User: The target is a possible transcriptional regulatory protein from bacteria, or perhaps one domain of it.

Target sequence: MKGNTVTAEEVADLLLELARHLRRRTHPVRQGELTPEQFWLLKRLWLRGPLRIGELANELGITAGAATVACKRLERAGFVQRARGVGGDERVVVVDLTSEGRERLREWQARRRAFLVRLLETLGPDELATLYPLLARLLAAAEQEDTGADAPR

Starting minibinder: MTKELWDLFDSSLSDEEKIEELEKIVKKLKESGELPEGQKIPYALFPNAEDVIIAVIALLEANQ

Computed backbone of the complex, before any changes:
Amino acid sequence: MKGNTVTAEEVADLLLELARHLRRRTHPVRQGELTPEQFWLLKRLWLRGPLRIGELANELGITAGAATVACKRLERAGFVQRARGVGGDERVVVVDLTSEGRERLREWQARRRAFLVRLLETLGPDELATLYPLLARLLAAAEQEDTGADAPR
Amino acid sequence: MTKELWDLFDSSLSDEEKIEELEKIVKKLKESGELPEGQKIPYALFPNAEDVIIAVIALLEANQ
Repeated sequence: MKGNTVTAEEVADLLLELARHLRRRTHPVRQGELTPEQFWLLKRLWLRGPLRIGELANELGITAGAATVACKRLERAGFVQRARGVGGDERVVVVDLTSEGRERLREWQARRRAFLVRLLETLGPDELATLYPLLARLLAAAEQEDTGADAPR
Repeated sequence: MTKELWDLFDSSLSDEEKIEELEKIVKKLKESGELPEGQKIPYALFPNAEDVIIAVIALLEANQ
């Protein structure tokens, strides 16, 4: 570090680099636990819920046949389920996460948190006590900007 | 090309910079025929650049 003060830009660079390390280190595709296809479909279902196969194909920019193949692979692996005839129409096939699929995504999130806890444990108790209120102030400021499109500050 | 996508995934670039570089890589993949010219890329579907990069890798593998 050069000079006698740390800038906001320097701190921002470190925080962003740490966040990217966390994402890379715990990403299930990078760790070999999921294929790119598996992650994509599971994450999409997690974020936006169940949907028809035709809608999935459209959102992903692939053919309906390719979407069907991808869903069958995940169903065989136990991560998703397909339901035909939803709402009484046999042409409708809806895909959703299974309990196993949801649990796998939760385990991935728990590992990210656990890794971050391990990193924070390299700090002493006094350092954590100093860090926590600073992070809380930043979080509060961030939440105020999310609501502050109309608010003066 | 897959290596270039993984190098981008692993890089320290911001989300915005990663998306900008990803767009250049996608253009090259379409020009080379590795992706169809009309291939839709789900830039808005995911909250971060790494997940969009994973989606492109999945599309590339599906077109092989």

Advisor: All structures here are computed, and each gain or loss in binding reflects a prediction about the interface, not a measurement.

User: What does Asp10→Trp/Ala55→Val do to the binder?

Advisor: It is expected to hurt badly, and the starting sequence remains the working design. Asp10 on the binder's first helix forms a salt bridge with target Arg30, while Ala55 on the third lies against target Trp40. Tryptophan removes the charge and valine adds branched bulk. Either could be responsible, since the variant has no reliable predicted placement.

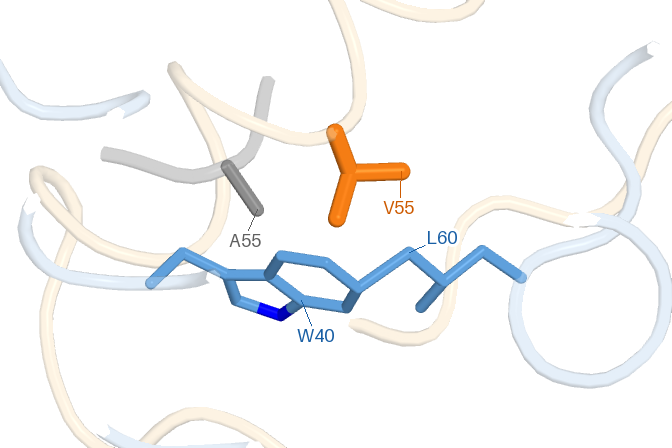
Ala55→Val near target Trp40 and Leu60, with the old side chain gray, the new one orange and target residues blue. These views use one predicted model apiece and draw its polar contacts as dashes; some don't hold up in repeat predictions, and the text doesn't count them.

User: How about Pro47→Gln/Leu59→Met?

Advisor: This comes out ahead in the prediction and becomes the working design. On the third helix, Leu59 rests on target Trp40, whereas the longer, flexible methionine reaches target Leu60. In the binder's loop, Pro47 grazes target Leu47 and glutamine makes no lasting contact, but nearby binder Leu45 now meets that leucine. Better hydrophobic packing may explain the gain, though neither change is tested alone.

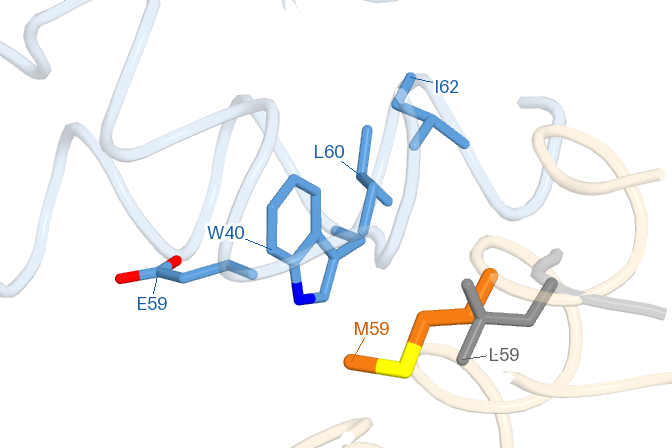
Leu59→Met with target Trp40, Glu59, Leu60 and Ile62.

User: And Glu50→Tyr/Asp51→Gln?

Advisor: The variant scores far below the working design, with no dependable docking. On the third helix, Glu50 pairs with target Arg23 and touches Arg24. Asp51 pairs with target Lys43, hydrogen-bonds to His27 and lies against Phe39. Removing two negative charges from such a positive surface is a plausible cause.

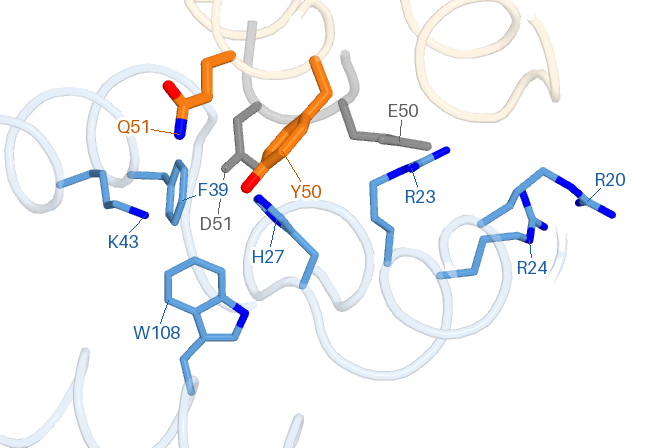
Glu50→Tyr/Asp51→Gln among target Arg23, Arg24, His27, Phe39 and Lys43.

User: What happens with Ser12→Asn/Leu29→Ala?

Advisor: The pair is expected to help, and both changes carry forward. Loop residue Ser12 brushes target Arg20 and Arg24, and asparagine adds only a faint touch on Glu17. Position 29, in the second helix, has no consistent target contact either way. The contacts don't explain this gain.

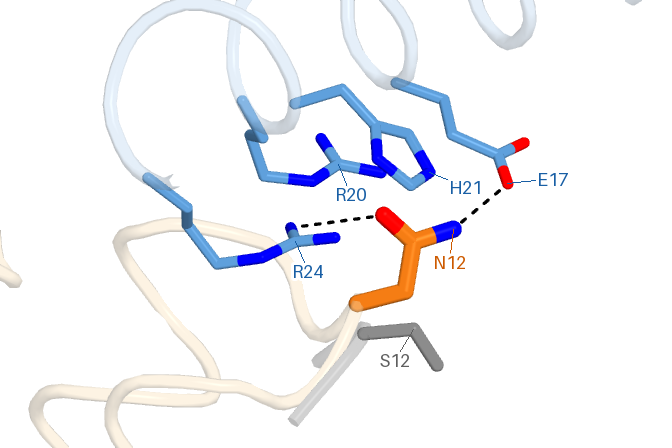
Ser12→Asn beside target Glu17, Arg20, His21 and Arg24.

User: What about Asn12→Trp/Ser14→Glu?

Advisor: That falls far behind in the prediction. Tryptophan replaces asparagine's light contacts with packing against target Leu16 and Arg20, while position 14, in the same loop, goes from grazing Arg20 to grazing Leu16. The large ring may displace the binder, although the added charge could also matter.

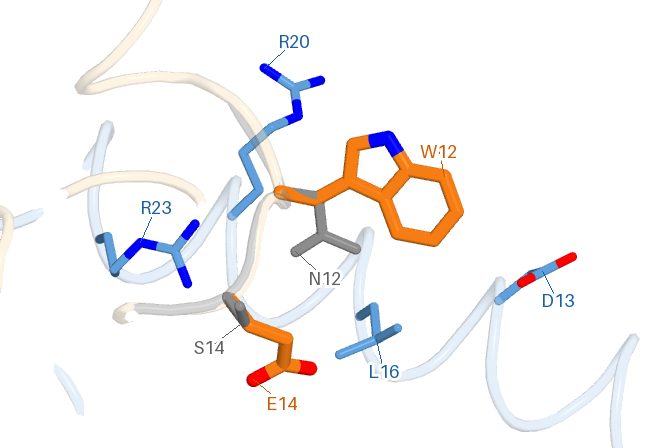
Asn12→Trp/Ser14→Glu near target Leu16, Arg20 and Arg23, with the old binder laid onto the new pose.

User: How does Asn12→Gly/Asn48→Phe fare?

Advisor: It scores above the working design and takes its place. Gly12 stays loosely near target Arg20 and Arg24. Loop position 48 lies against target Arg23 before and after, but an aromatic ring offers arginine a broad face for stacking. That could account for the gain, as could glycine's backbone freedom.

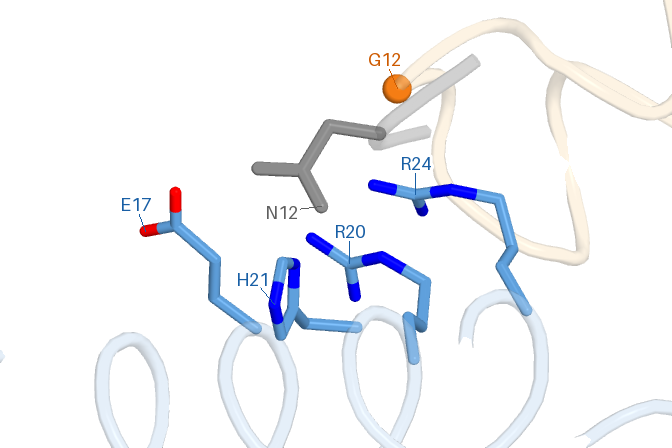
Asn12→Gly with target Glu17, Arg20, His21 and Arg24.

User: And Gln39→Ile/Gln47→Pro?

Advisor: These changes are expected to hurt and are not kept. Gln39, in the binder's long loop, hydrogen-bonds to the backbone of target Glu59 and Gly61. Isoleucine has no polar side-chain group and settles against target Leu60 instead. Neither residue at 47 holds a target contact, so the lost bonds are the visible suspect, though proline may also constrain the loop.

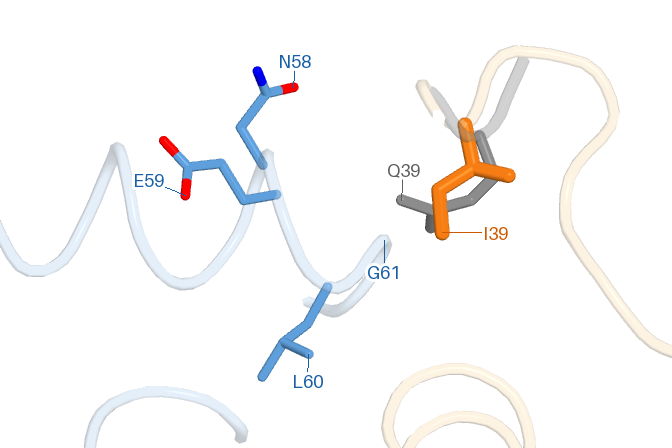
Gln39→Ile beside target Asn58, Glu59, Leu60 and Gly61.

User: What does Ala55→Phe/Met59→Trp give?

Advisor: A variant that scores far below the working design. Phe55 presses on target Trp40, which alanine now only skims, but Trp59 loses methionine's contact with target Leu60. Binder Leu45 and Phe46 both leave target Leu47, and Phe46 also leaves Lys43. Two large rings may prop the surfaces apart.

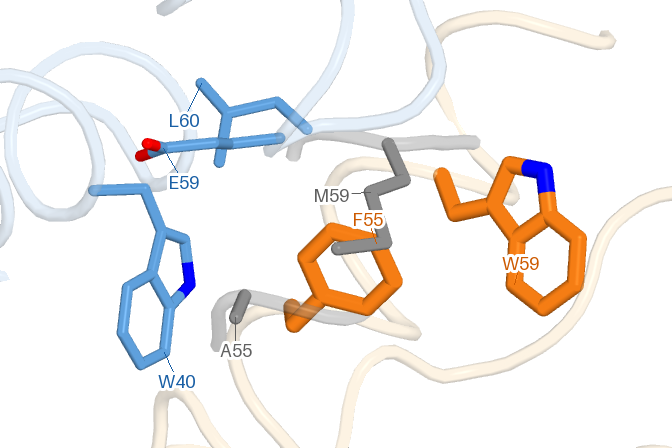
Ala55→Phe/Met59→Trp with target Trp40, Glu59 and Leu60.

User: What about Met59→Asn/Asn63→Ala?

Advisor: The prediction puts it well behind. Short, polar Asn59 only skims target Leu60 and its neighbors, and alanine loses the hydrogen bond from Asn63, at the binder's tail, to the backbone of Leu60. Binder Gln39 also loses its bond to target Glu59, and binder Leu45 leaves target Leu47. New contacts with target Arg24 and Trp40 apparently cannot compensate.

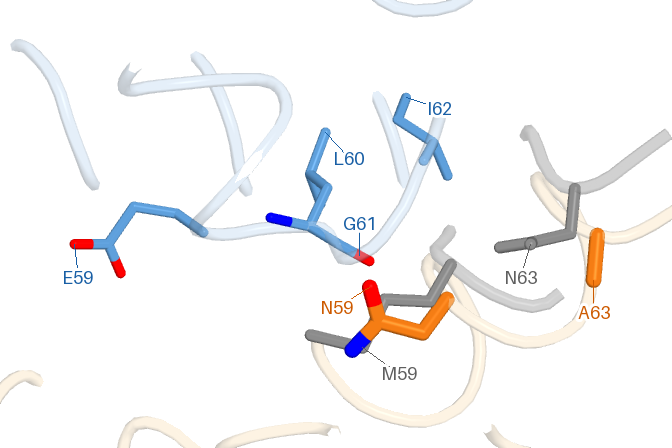
Met59→Asn/Asn63→Ala beside target Glu59, Leu60, Gly61 and Ile62.

User: How does Phe48→His/Met59→Phe compare?

Advisor: It scores below the working design. His48 still lies against target Arg23, and Phe59 touches target Trp40 as well as Leu60. However, binder Gln39 loses both hydrogen bonds to the target backbone. The rigid ring at 59 may disturb that corner, or histidine may be a poorer partner for arginine.

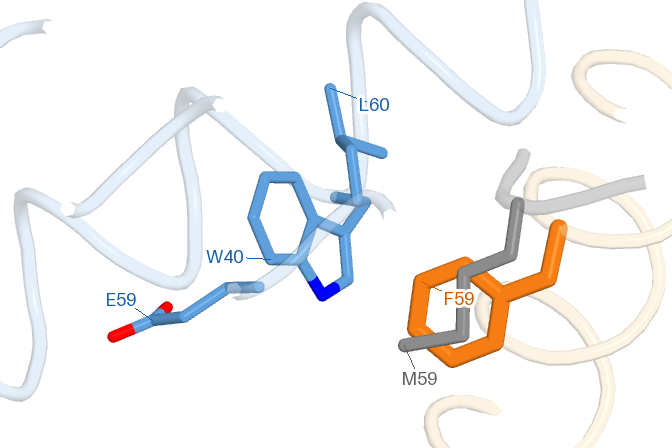
Met59→Phe with target Trp40, Glu59 and Leu60.

User: And Phe9→Asn/Leu45→Met?

Advisor: Together they are expected to hurt a great deal. Phe9 on the first helix lies against target His27 and Arg30, while asparagine merely grazes Arg20. Met45 keeps leucine's contacts with target Leu47 and Arg48 and adds Arg44. The salt bridges rearrange: binder Asp10 gains target Arg24 and binder Glu50 gains target Arg30, but binder Asp51 loses target Lys43. This suggests the binder shifts, perhaps for want of the aromatic ring.

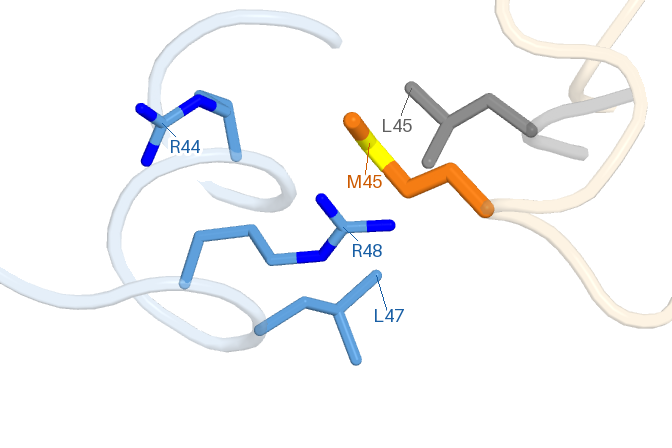
Leu45→Met among target Arg44, Leu47 and Arg48.

User: What happens with Ala58→Phe/Met59→Phe?

Advisor: It comes out far behind in the prediction. Ala58 on the third helix touches target Pro36, and phenylalanine extends to Glu37, Trp40 and Leu60 as well. Phe59 retains the Leu60 contact. Yet binder Gln39 loses its bond to target Glu59, and binder Leu45 leaves target Leu47. Phe59 costs less when paired with His48, which hints that bulk at 58 adds to the damage.

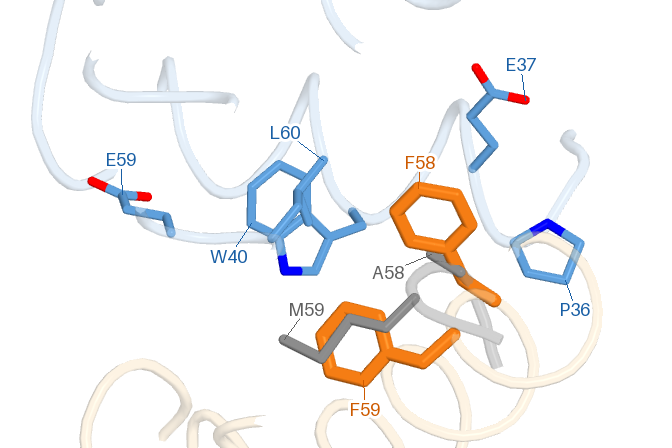
Ala58→Phe/Met59→Phe with target Pro36, Glu37, Trp40 and Leu60.

User: What about Asp10→Ser/Asp15→Trp?

Advisor: The variant scores far lower, and its position on the target is uncertain. Asp10 pairs with target Arg30, and Asp15, on the second helix, with target Arg23. Neither replacement can form a salt bridge, so charge pairing probably matters at one or both sites.

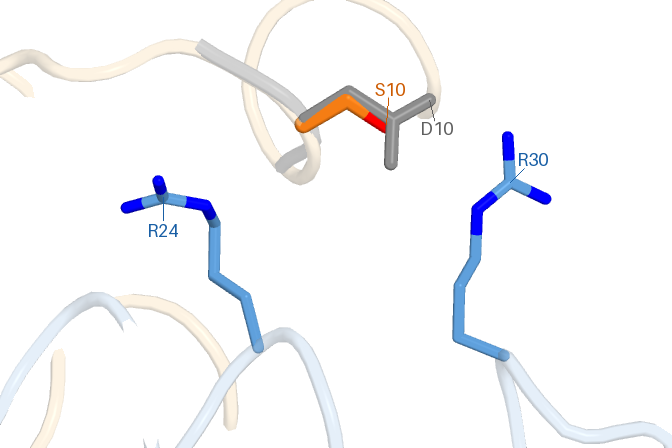
Asp10→Ser near target Arg24 and Arg30, with the variant laid onto the earlier design's pose.

User: How about Phe48→Tyr/Ala55→Phe?

Advisor: This is expected to hurt substantially. Tyr48 preserves the contact with target Arg23, and Phe55 spreads onto target Trp40 and Leu60. Meanwhile binder Gln39 loses both backbone bonds and binder Leu45 leaves target Leu47. Both variants carrying Phe55 lose loop contacts, suggesting crowding at 55, though that change is never isolated.

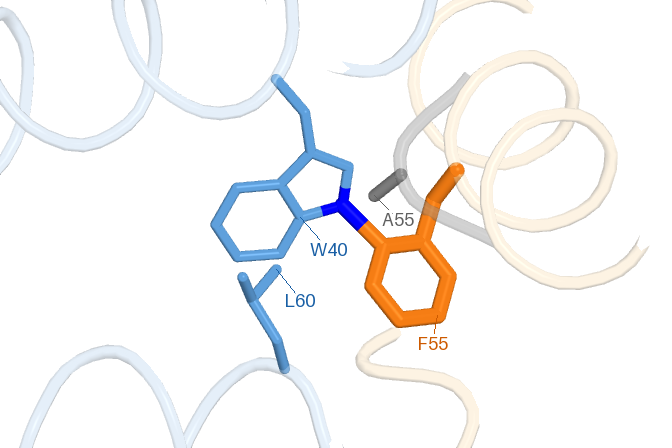
Ala55→Phe beside target Trp40 and Leu60.

User: And Phe9→Tyr/Phe46→Tyr?

Advisor: It lands far behind in the prediction, without a trustworthy arrangement of the complex. Phe9 sits against target His27 and Arg30, and loop residue Phe46 against target Trp40, Lys43 and Leu47. Each change adds only a hydroxyl, but in a snug site that group needs both room and a hydrogen-bond partner, and either may be missing.

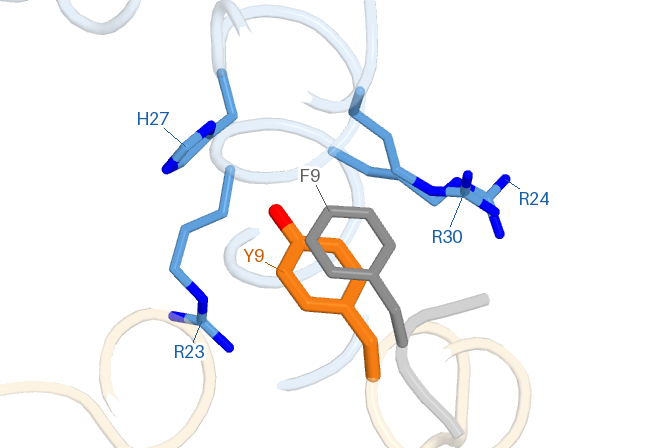
Phe9→Tyr with target Arg23, Arg24, His27 and Arg30.

User: What does Phe9→Tyr/Ile57→Leu do?

Advisor: This too scores far below the working design and cannot be placed reliably. Besides altering the ring against target His27 and Arg30, it reshapes the third-helix side chain that touches target Pro36. Tyr9 is common to two large predicted losses, which casts suspicion on it without clearing either partner change.

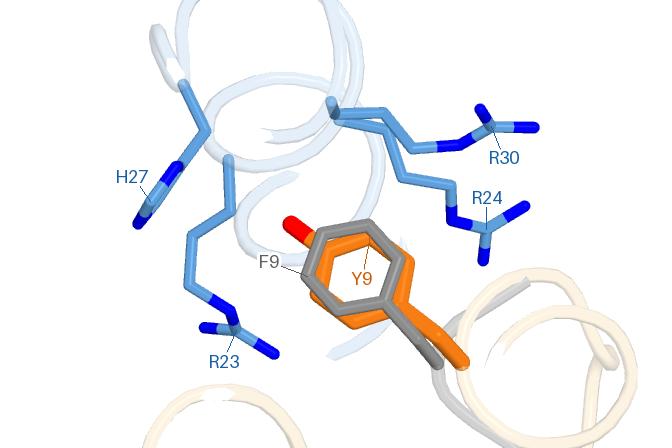
Phe9→Tyr near target Arg23, Arg24, His27 and Arg30.

User: How does Leu45→Ile/Glu61→Asp fare?

Advisor: The pair is expected to hurt considerably. Isoleucine, branched nearer the backbone, gives up leucine's packing with target Leu47 and Arg48 and only brushes Arg44 and Glu59. On the third helix, Glu61 grazes target Pro36, whereas aspartate sits close to target Glu37, a like charge. Binder Gln39 also loses its bond to target Glu59. Poorer fit and repulsion may both contribute.

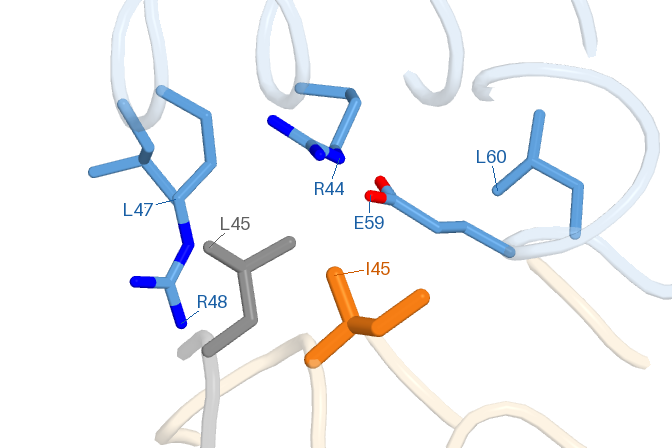
Leu45→Ile among target Arg44, Leu47, Arg48 and Glu59.

User: What about Leu45→Tyr/Asp51→Glu?

Advisor: It trails by a wide margin in the prediction, with no settled binding mode. Tyrosine may be too large for leucine's place against target Leu47 and Arg48. Glutamate keeps aspartate's charge, but its extra carbon could misalign the contacts with target His27, Phe39 and Lys43.

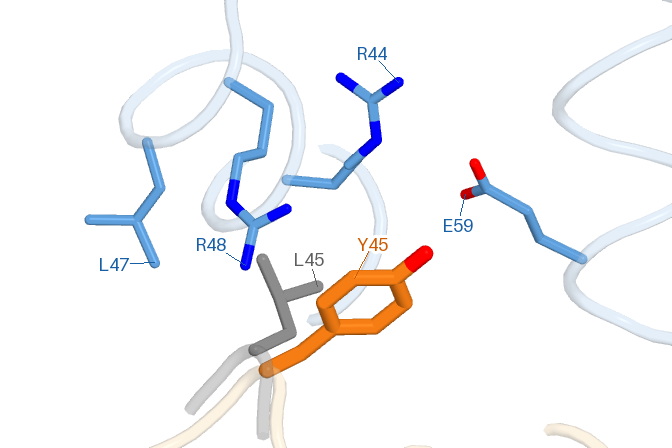
Leu45→Tyr with target Arg44, Leu47, Arg48 and Glu59.

User: And Asp51→Ser/Ala58→Val?

Advisor: That scores far below the working design, and no credible placement emerges. Serine cannot replace the salt bridge to target Lys43, and valine may crowd target Pro36, where alanine fits. Glutamine, glutamate and serine at 51 all accompany large predicted losses, suggesting that both charge and length matter, although each comes with another change.

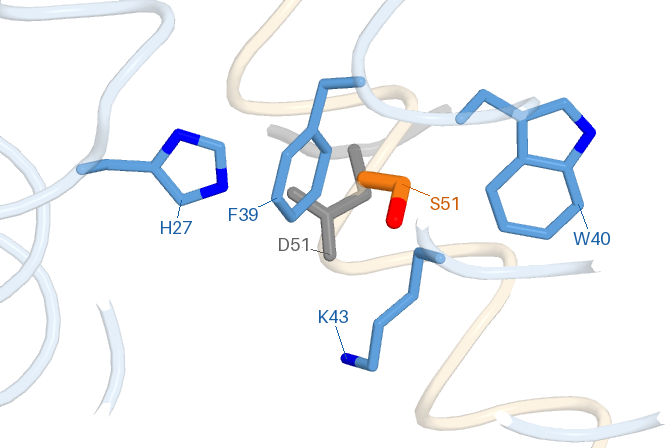
Asp51→Ser beside target His27, Phe39, Trp40 and Lys43.

User: Which design is best overall, and what does this target want?

Advisor: The best carries Ser12→Gly/Leu29→Ala/Pro47→Gln/Asn48→Phe/Leu59→Met. It comes out far ahead of the start in the prediction, with a confidently modelled interface.

Its sequence is: MTKELWDLFDSGLSDEEKIEELEKIVKKAKESGELPEGQKIPYALFQFAEDVIIAVIAMLEANQ

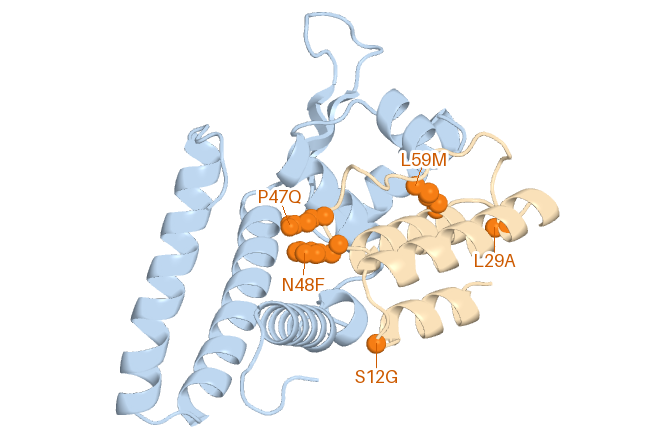
The whole final complex, with the target pale blue, the binder pale orange and side chains that differ from the start as orange spheres.

The predictions favor acidic side chains facing the target's positive ones: binder Asp10 at Arg30, Asp15 and Glu50 at Arg23, and Asp51 at Lys43 and His27. Aromatic rings accompany them, with binder Trp6 against target Val29 and Arg30, Phe9 against His27 and Arg30, and Phe48 against Arg23.

They also favor closely fitted hydrophobic residues. Binder Leu45 and Phe46 cover the target patch around Trp40 and Leu47, while flexible Met59 reaches target Leu60. Binder Ile54 lies against target His27, Val29, Pro36 and Phe39, though it is never varied, and Ile57 also meets Pro36. Binder positions 55 and 58 seem best left as alanine, and position 12 small. Polar Gln39 and Asn63 supply hydrogen bonds to the target backbone from Glu59 to Gly61.

The predictions disfavor removing the acids, replacing Phe9, putting large rings at binder positions 12, 55, 58 or 59, and bringing a negative charge close to target Glu37. Because every variant combines two changes, these preferences are inferences, but extra local contact repeatedly fails to pay when the binder's long loop loses its own contacts.